A binder for this site on the tRNA threonylcarbamoyladenosine biosynthesis protein TsaE, from unclassified Verrucomicrobiota, faces a surface of mixed chemistry. Leucines and aromatic rings lie among acidic helical residues and basic side chains, so covering the nonpolar groups means also accommodating nearby charges, which are costly to remove from water.

The target sequence was: MPPDFIPSIFYSSSVEETLAIASKIVKSIAARGIISLEGPLGAGKTHFVKGVARALEIDEEVTSPTFTLLQIYGSENNRLYHFDFYRFHEECEAADLGLEDYFAKNLTIIEWGDKFPSLLPPETIRVIITPLENGVRTITLTSEKKIYAPSCS

The starting design, a 65-residue minibinder, was: SVDDFTDEEAEEFIRNILRFARDEDQRKFVRRAGIYLLRFRDENMFEVLREIRRRVMEKVERERQ

In silico complex, binder last:
């Protein structure tokens, strides 16, 4: 029997729920791969990444990489690459920085990844955070591959 | 401003970051961003490298304590 399929839509009404949803998603993909994290300013993208870091047991404070373009957390066993495309004006800037070198490593999360979709490999998982009324968000997961919760004992 | 310093000052700024950055992935990014800064005099990339330097130095200070 294959593992259970992870839901494609989550609802979050708090920062803590967003952290928990992010942790669940990272565990379902075995903490490897590429996430394009999409949504408007203030949608909760950096809070989502804090939930990812929690699942990876990263003890460093996670902050937005908008001004550094890249933040690197963890060690060789739990490494997280955290990008933000917001301040790039052209796709060639990201290419000149060699960002593809990070895509085959541990876990890569790209805030505003939909800004340059042609840079993203087809195996990229899109996580779309959409604010609703009263502080609620939907967190929508789309991928060309089915995502299954791991079977653990 | 990036317009206020020479190529030599920009190169020293990059070397200063690399003196303290220990993570090889971080060093690789700094080198590439530094080449971009020197080639295009990009103010955005200068701000990026300045913030990276700040975070690298915070990590160094934490490890000394």
């Amino acid at each position: 029997m294959p593992p259970d399929f992870i839901p494609s839509i989550f609802y979050s009404s708090s920062v803590e729920e967003t952290l928990a949803i992010a942790s669940k998603i990272v565990k379902s993909i075995a903490a490897r791969g590429i996430i394009s994290l999409e949504g408007p300013l203030g949608a909760g993208k950096t809070h989502f990444v804090k939930g990812v870091a929690r699942a990876l047991e990263i003890d460093e404070e996670v902050t937005s990489p908008t001004f550094t373009l890249l933040q690197i957390y963890g060690s060789e066993n739990n490494r997280l690459y955290h990008f933000d495309f917001y301040r790039f004006h052209e796709e060639c800037e990201a290419a000149d920085l060699g960002l593809e070198d990070y895509f085959a490593k541990n876990l890569t999360i790209i805030e505003w990844g939909d800004k340059f979709p042609s840079l993203l490999p087809p195996e990229t998982i899109r996580v779309i955070i959409t604010p609703l009324e009263n502080g609620v968000r939907t967190i929508t997961l789309t991928s060309e591959k089915k995502i299954y919760a791991p079977s653990c004992s | 401003s990036v317009d206020d310093f020479t190529d030599e000052e920009a190169e020293e700024f990059i070397r200063n970051i690399l003196r303290f950055a220990r993570d090889e992935d971080q060093r690789k990014f700094v080198r590439r961003a530094g080449i971009y800064l020197l080639r295009f005099r990009d103010e955005n990339m200068f701000e990026v490298l300045r913030e990276i330097r700040r975070r690298v130095m915070e990590k160094v200070e934490r490890e000394r304590q």

All structures and outcomes were computed rather than measured, with each effect judged by comparing predicted interfaces. Each mutant was built on, and compared with, the best design so far, called the template.

## Y36E + E47D

When Y36E + E47D was introduced, the predicted complex was far weaker. Binder Tyr36, on helix 2, had rested against target Glu93 and Asp96, while binder Glu47, on helix 3, formed a salt bridge with target Arg87. The mutant could not be placed reliably. A new carboxylate beside acidic residues was plausibly repelled, although this pair did not separate the two swaps.

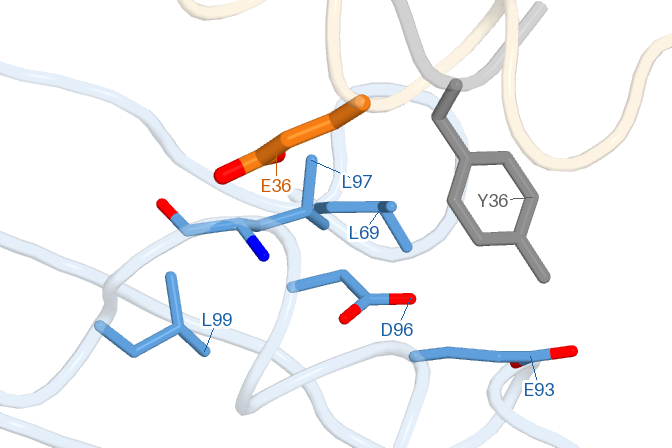
Y36E laid onto the template's pose near target Glu93 and Asp96, with the old side chain gray, the new one orange and target residues blue. Only one of the repeated predictions is pictured each time, with dashes for its possible hydrogen bonds; the text counts only contacts that most of the models share.

## M45F + R55K

With M45F + R55K, the binder was expected to bind less avidly. On binder helix 3, Met45 had contacted target Leu69 and Leu97, and Arg55 had hydrogen-bonded to target Thr63 and Gln71. No dependable arrangement emerged for the mutant. Either the rigid ring or the shorter reach of lysine could have been responsible.

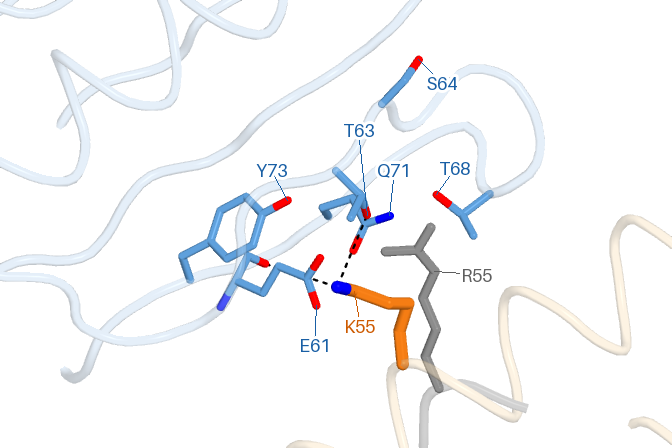
R55K beside target Thr63, Thr68 and Gln71.

## D23K + Y36L

Engineered into the template, D23K + Y36L greatly loosened predicted binding. Asp23, in a binder loop, had paired with target Arg79, so lysine presumably turned attraction into repulsion. Leucine also removed the ring lying against target Glu93 and Asp96. The new geometry was uncertain, and neither swap could be blamed alone.

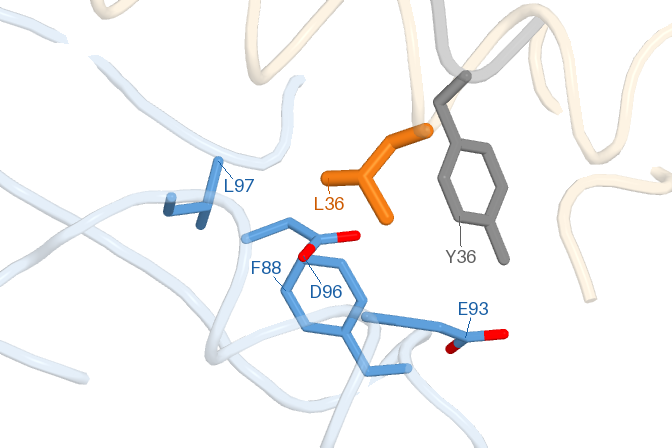
Y36L near target Glu93, Asp96 and Leu97.

## R55I

Modelled binding under R55I was impaired. Binder Arg55 had lain along target Thr68 and Gln71 while hydrogen-bonding to Thr63 and Gln71. The mutant's contacts were unresolved, but a short, branched hydrocarbon cannot supply such bonds, which probably explains the loss.

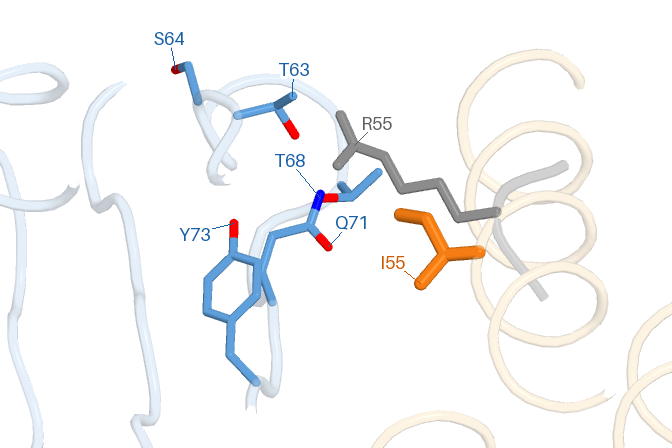
R55I facing target Thr63, Thr68 and Gln71.

## N44D

With the template as the baseline, N44D lowered predicted affinity. Binder Asn44, on helix 3, had hydrogen-bonded to target Arg87. Aspartate might seem a natural partner for arginine, yet the mutant found no convincing placement, and the original contact does not explain why.

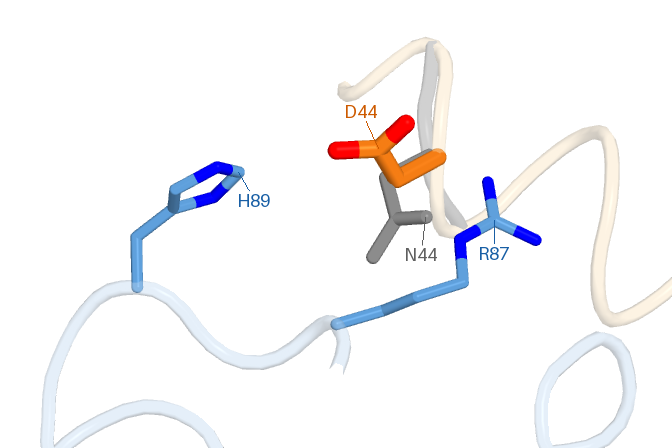
N44D laid onto the template's pose beside target Arg87 and His89.

## E47M

Against the target, the E47M mutant was predicted to perform on par with the template. The salt bridge from binder Glu47 to target Arg87 gave way to a methionine that only grazed Phe67 and Arg87. That ion pair therefore appeared dispensable, but the swap was not retained.

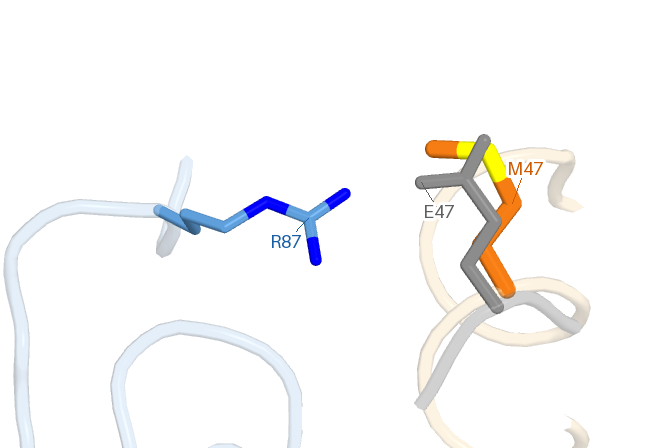
E47M next to target Arg87.

## R32Y

When R32Y was introduced, the modelled complex was much weaker. Binder Arg32, on helix 2, had lain over target Leu97 and Gly98, hydrogen-bonded to their backbone and formed a salt bridge with Asp101. The mutant had no reliable binding mode, probably because a neutral ring cannot reproduce that combination of charge and hydrogen bonding.

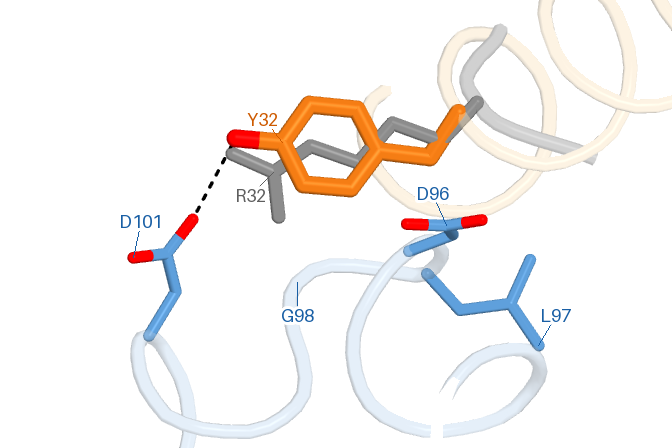
R32Y beside target Leu97, Gly98 and Asp101.

## K28M + F29M

With K28M + F29M, the binder was expected to bind far less avidly. On binder helix 2, Lys28 had paired with target Asp101, and Phe29 had nestled against target Leu69, Leu70 and Leu97. A charge and an aromatic ring disappeared together, and their shares of the loss could not be separated in the poorly defined complex.

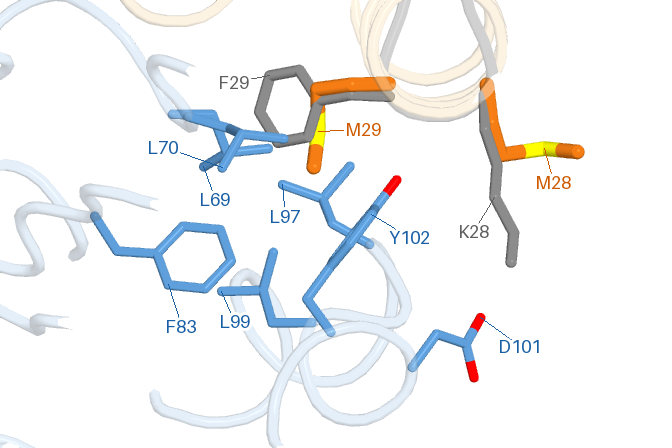
K28M + F29M near target Leu69, Leu70, Leu97 and Asp101.

## Y36R + D42S

Engineered into the template, Y36R + D42S tightened predicted binding. Binder Arg36 kept the tyrosine's contact with target Glu93 and Asp96 and added a salt bridge to Asp96. In a binder loop, Asp42 had held a like charge near target Glu93, which neutral Ser42 merely brushed.

Both swaps plausibly suited this acidic patch, although neither was tested alone. Elsewhere, binder Asn44 gained a hydrogen bond to target Glu93, while binder Phe29 lost contact with target Leu69, and binder Met45 with Leu69 and Leu97. This mutant replaced the starting design as the template.

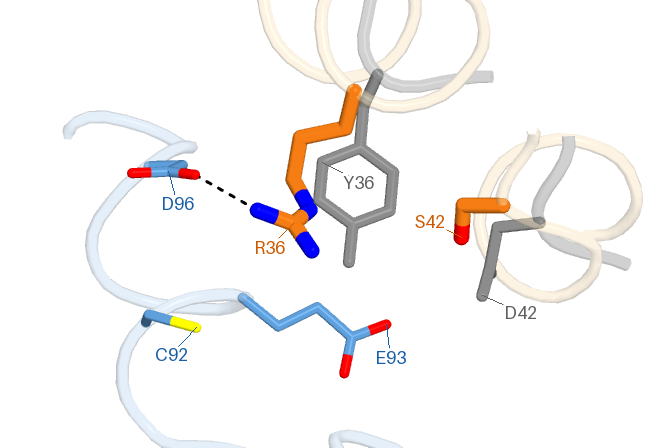
Y36R + D42S beside target Cys92, Glu93 and Asp96.

## D25E

Computed binding under D25E was severely impaired. Binder Asp25, on helix 2, had formed salt bridges with target Arg79 and Lys105, a hydrogen bond to Tyr81 and a backbone hydrogen bond to Tyr102, while touching both rings. Glutamate kept only the packing against Tyr81, and binder Met45 lost contact with target Glu93. Since charge was conserved, the extra methylene probably disrupted a closely fitted network.

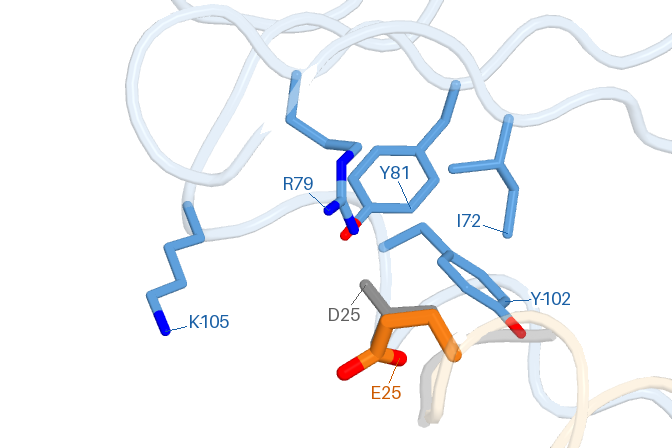
D25E among target Arg79, Tyr81, Tyr102 and Lys105.

## R32S

Relative to the template, R32S sharply lowered predicted affinity. Serine is uncharged and presumably too short to replace binder Arg32's links to the target backbone and Asp101, and no trustworthy pose was obtained. With both a large and a small replacement disfavored, the position appeared to need arginine's particular chemistry.

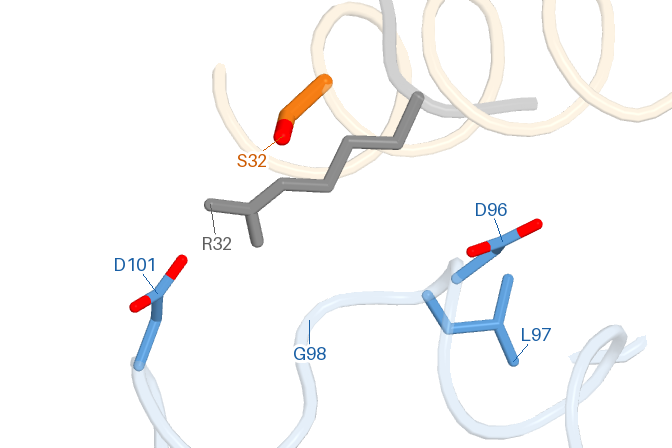
R32S near target Leu97, Gly98 and Asp101.

## V48S

The V48S mutant was predicted to perform better than the template. On binder helix 3, Ser48 preserved valine's contact with target Thr68 and Leu69 and added a hydrogen bond to the Thr68 backbone. Binder Met45 also gained packing against target Leu69, Phe88 and Leu97, suggesting that a smaller residue let the helix settle more snugly. The swap was carried forward.

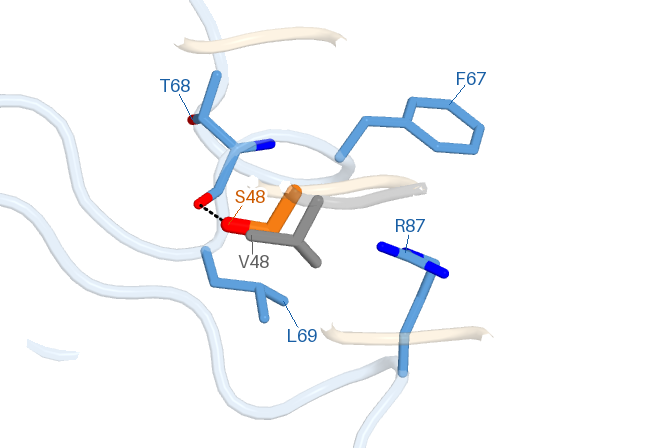
V48S against target Phe67, Thr68 and Leu69.

## N44V

When N44V was introduced, the predicted complex was tighter. Binder Asn44 had hydrogen-bonded to target Arg87 and Glu93. Valine instead fitted against Leu69, Arg87 and Phe88, with a backbone hydrogen bond to Arg87, and binder Phe29 regained target Leu69. A preference for nonpolar contact here would also fit the earlier loss with aspartate. This mutant became the template.

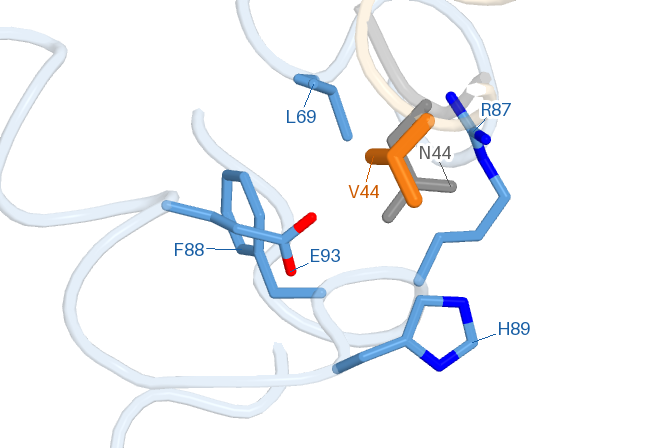
N44V among target Leu69, Arg87, Phe88 and Glu93.

## S48G

With S48G, the binder was expected to bind much as before. Glycine gave up serine's hydrogen bond to target Thr68 and only skimmed Phe67, Thr68 and Arg87. Serine's advantage over valine therefore seemed to lie more in its size than in its hydroxyl. The template kept serine.

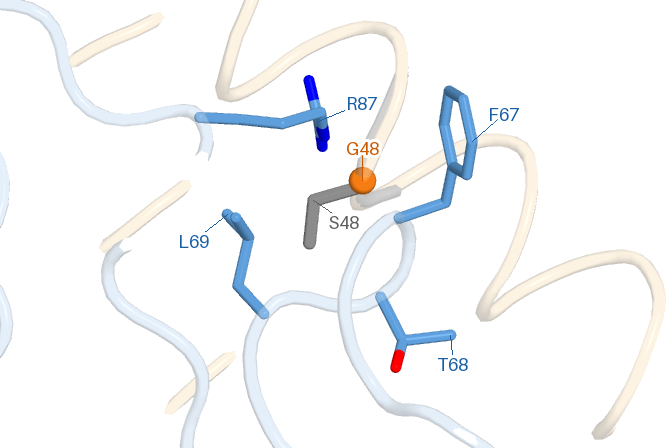
S48G beside target Phe67, Thr68 and Arg87.

## F29Q

Engineered into the template, F29Q greatly loosened modelled binding. The ring of binder Phe29 had covered target Leu69, Leu70 and Leu97, and the mutant could not be positioned with confidence. A polar amide was probably a poor substitute against this hydrophobic cluster.

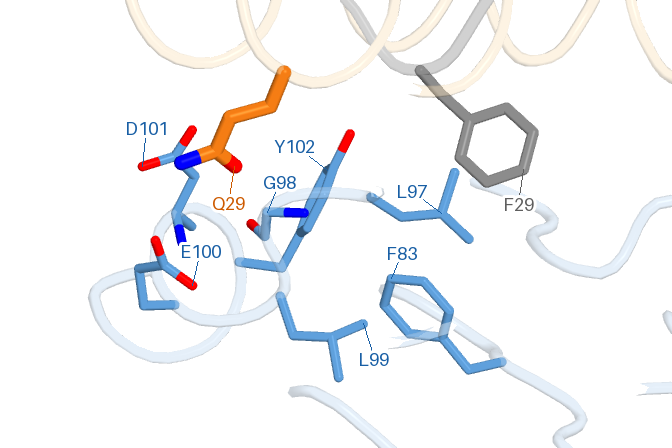
F29Q laid onto the template's pose near target Phe83, Leu97 and Tyr102.

## S48V

Predicted binding under S48V was strongly impaired. The restored valine still touched target Thr68 and Leu69 but lacked the hydrogen bond. One helical turn away, binder Val44 lost its packing against target Leu69 and Arg87 and its backbone bond to Arg87. Because glycine had been tolerated, branched bulk displacing this neighbor was the likelier cause.

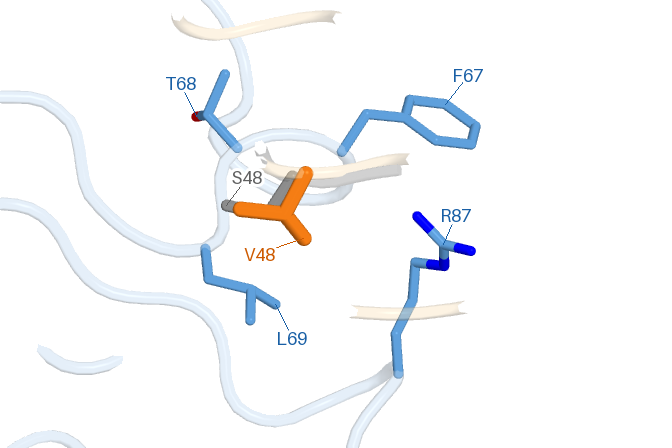
S48V near target Thr68, Leu69 and Arg87.

## A33M

Compared with the template, A33M kept predicted affinity at about baseline. On binder helix 2, Ala33 had scarcely reached target Leu97, whereas methionine packed against it. Binder Asp25 and Phe29 gained contact with target Tyr102, and the latter also with target Phe83. However, binder Val44 lost target Phe88, and binder Ser48 and Arg55 lost hydrogen bonds to target Thr68 and Gln71, respectively. Gains on one helix apparently offset losses on the other, and the swap was not kept.

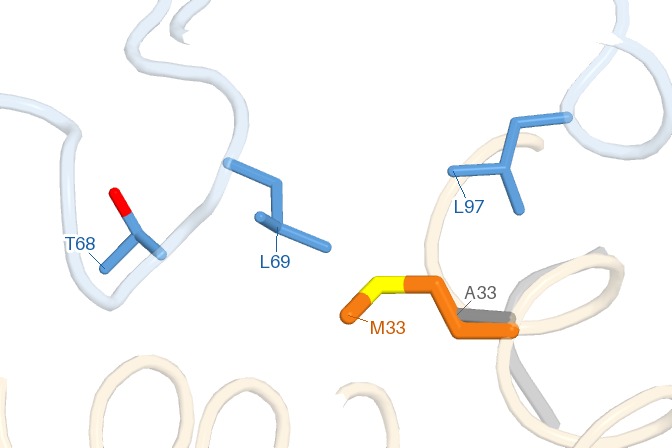
A33M facing target Thr68, Leu69 and Leu97.

## The resulting design and the site's preferences

The best design carried Y36R + D42S + N44V + V48S and was predicted to bind far better than the start, with a confidently modelled interface.

Its sequence was: SVDDFTDEEAEEFIRNILRFARDEDQRKFVRRAGIRLLRFRSEVMFESLREIRRRVMEKVERERQ

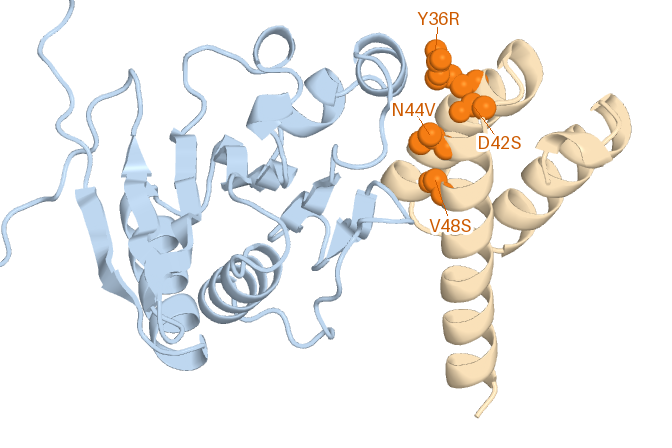
The whole final complex, with the target pale blue, the binder pale orange and side chains that differ from the start as orange spheres.

The predictions favor a hydrophobic center bordered by well-fitted polar groups. On binder helix 2, this means a nonpolar ring at 29 for the target's leucines, aspartate at 25 for target Arg79, Tyr81 and Lys105, and arginine at 32 for target Asp101 and the nearby backbone. Arginine at binder position 36 and a neutral residue at 42, supported only as a pair, suit target Glu93 and Asp96.

On binder helix 3, the predictions favor a compact nonpolar residue at 44, a small one at 48 and a long hydrogen-bond donor at 55. Binder Met45 and Asp23 are reasonable to retain, although neither was varied alone, while positions 33 and 47 tolerate methionine. The changes to avoid in the binder are lengthening Asp25, making position 29 polar, removing Arg32 or Arg55, placing branched bulk at 48 and, probably, presenting carboxylates to the target's acidic patch.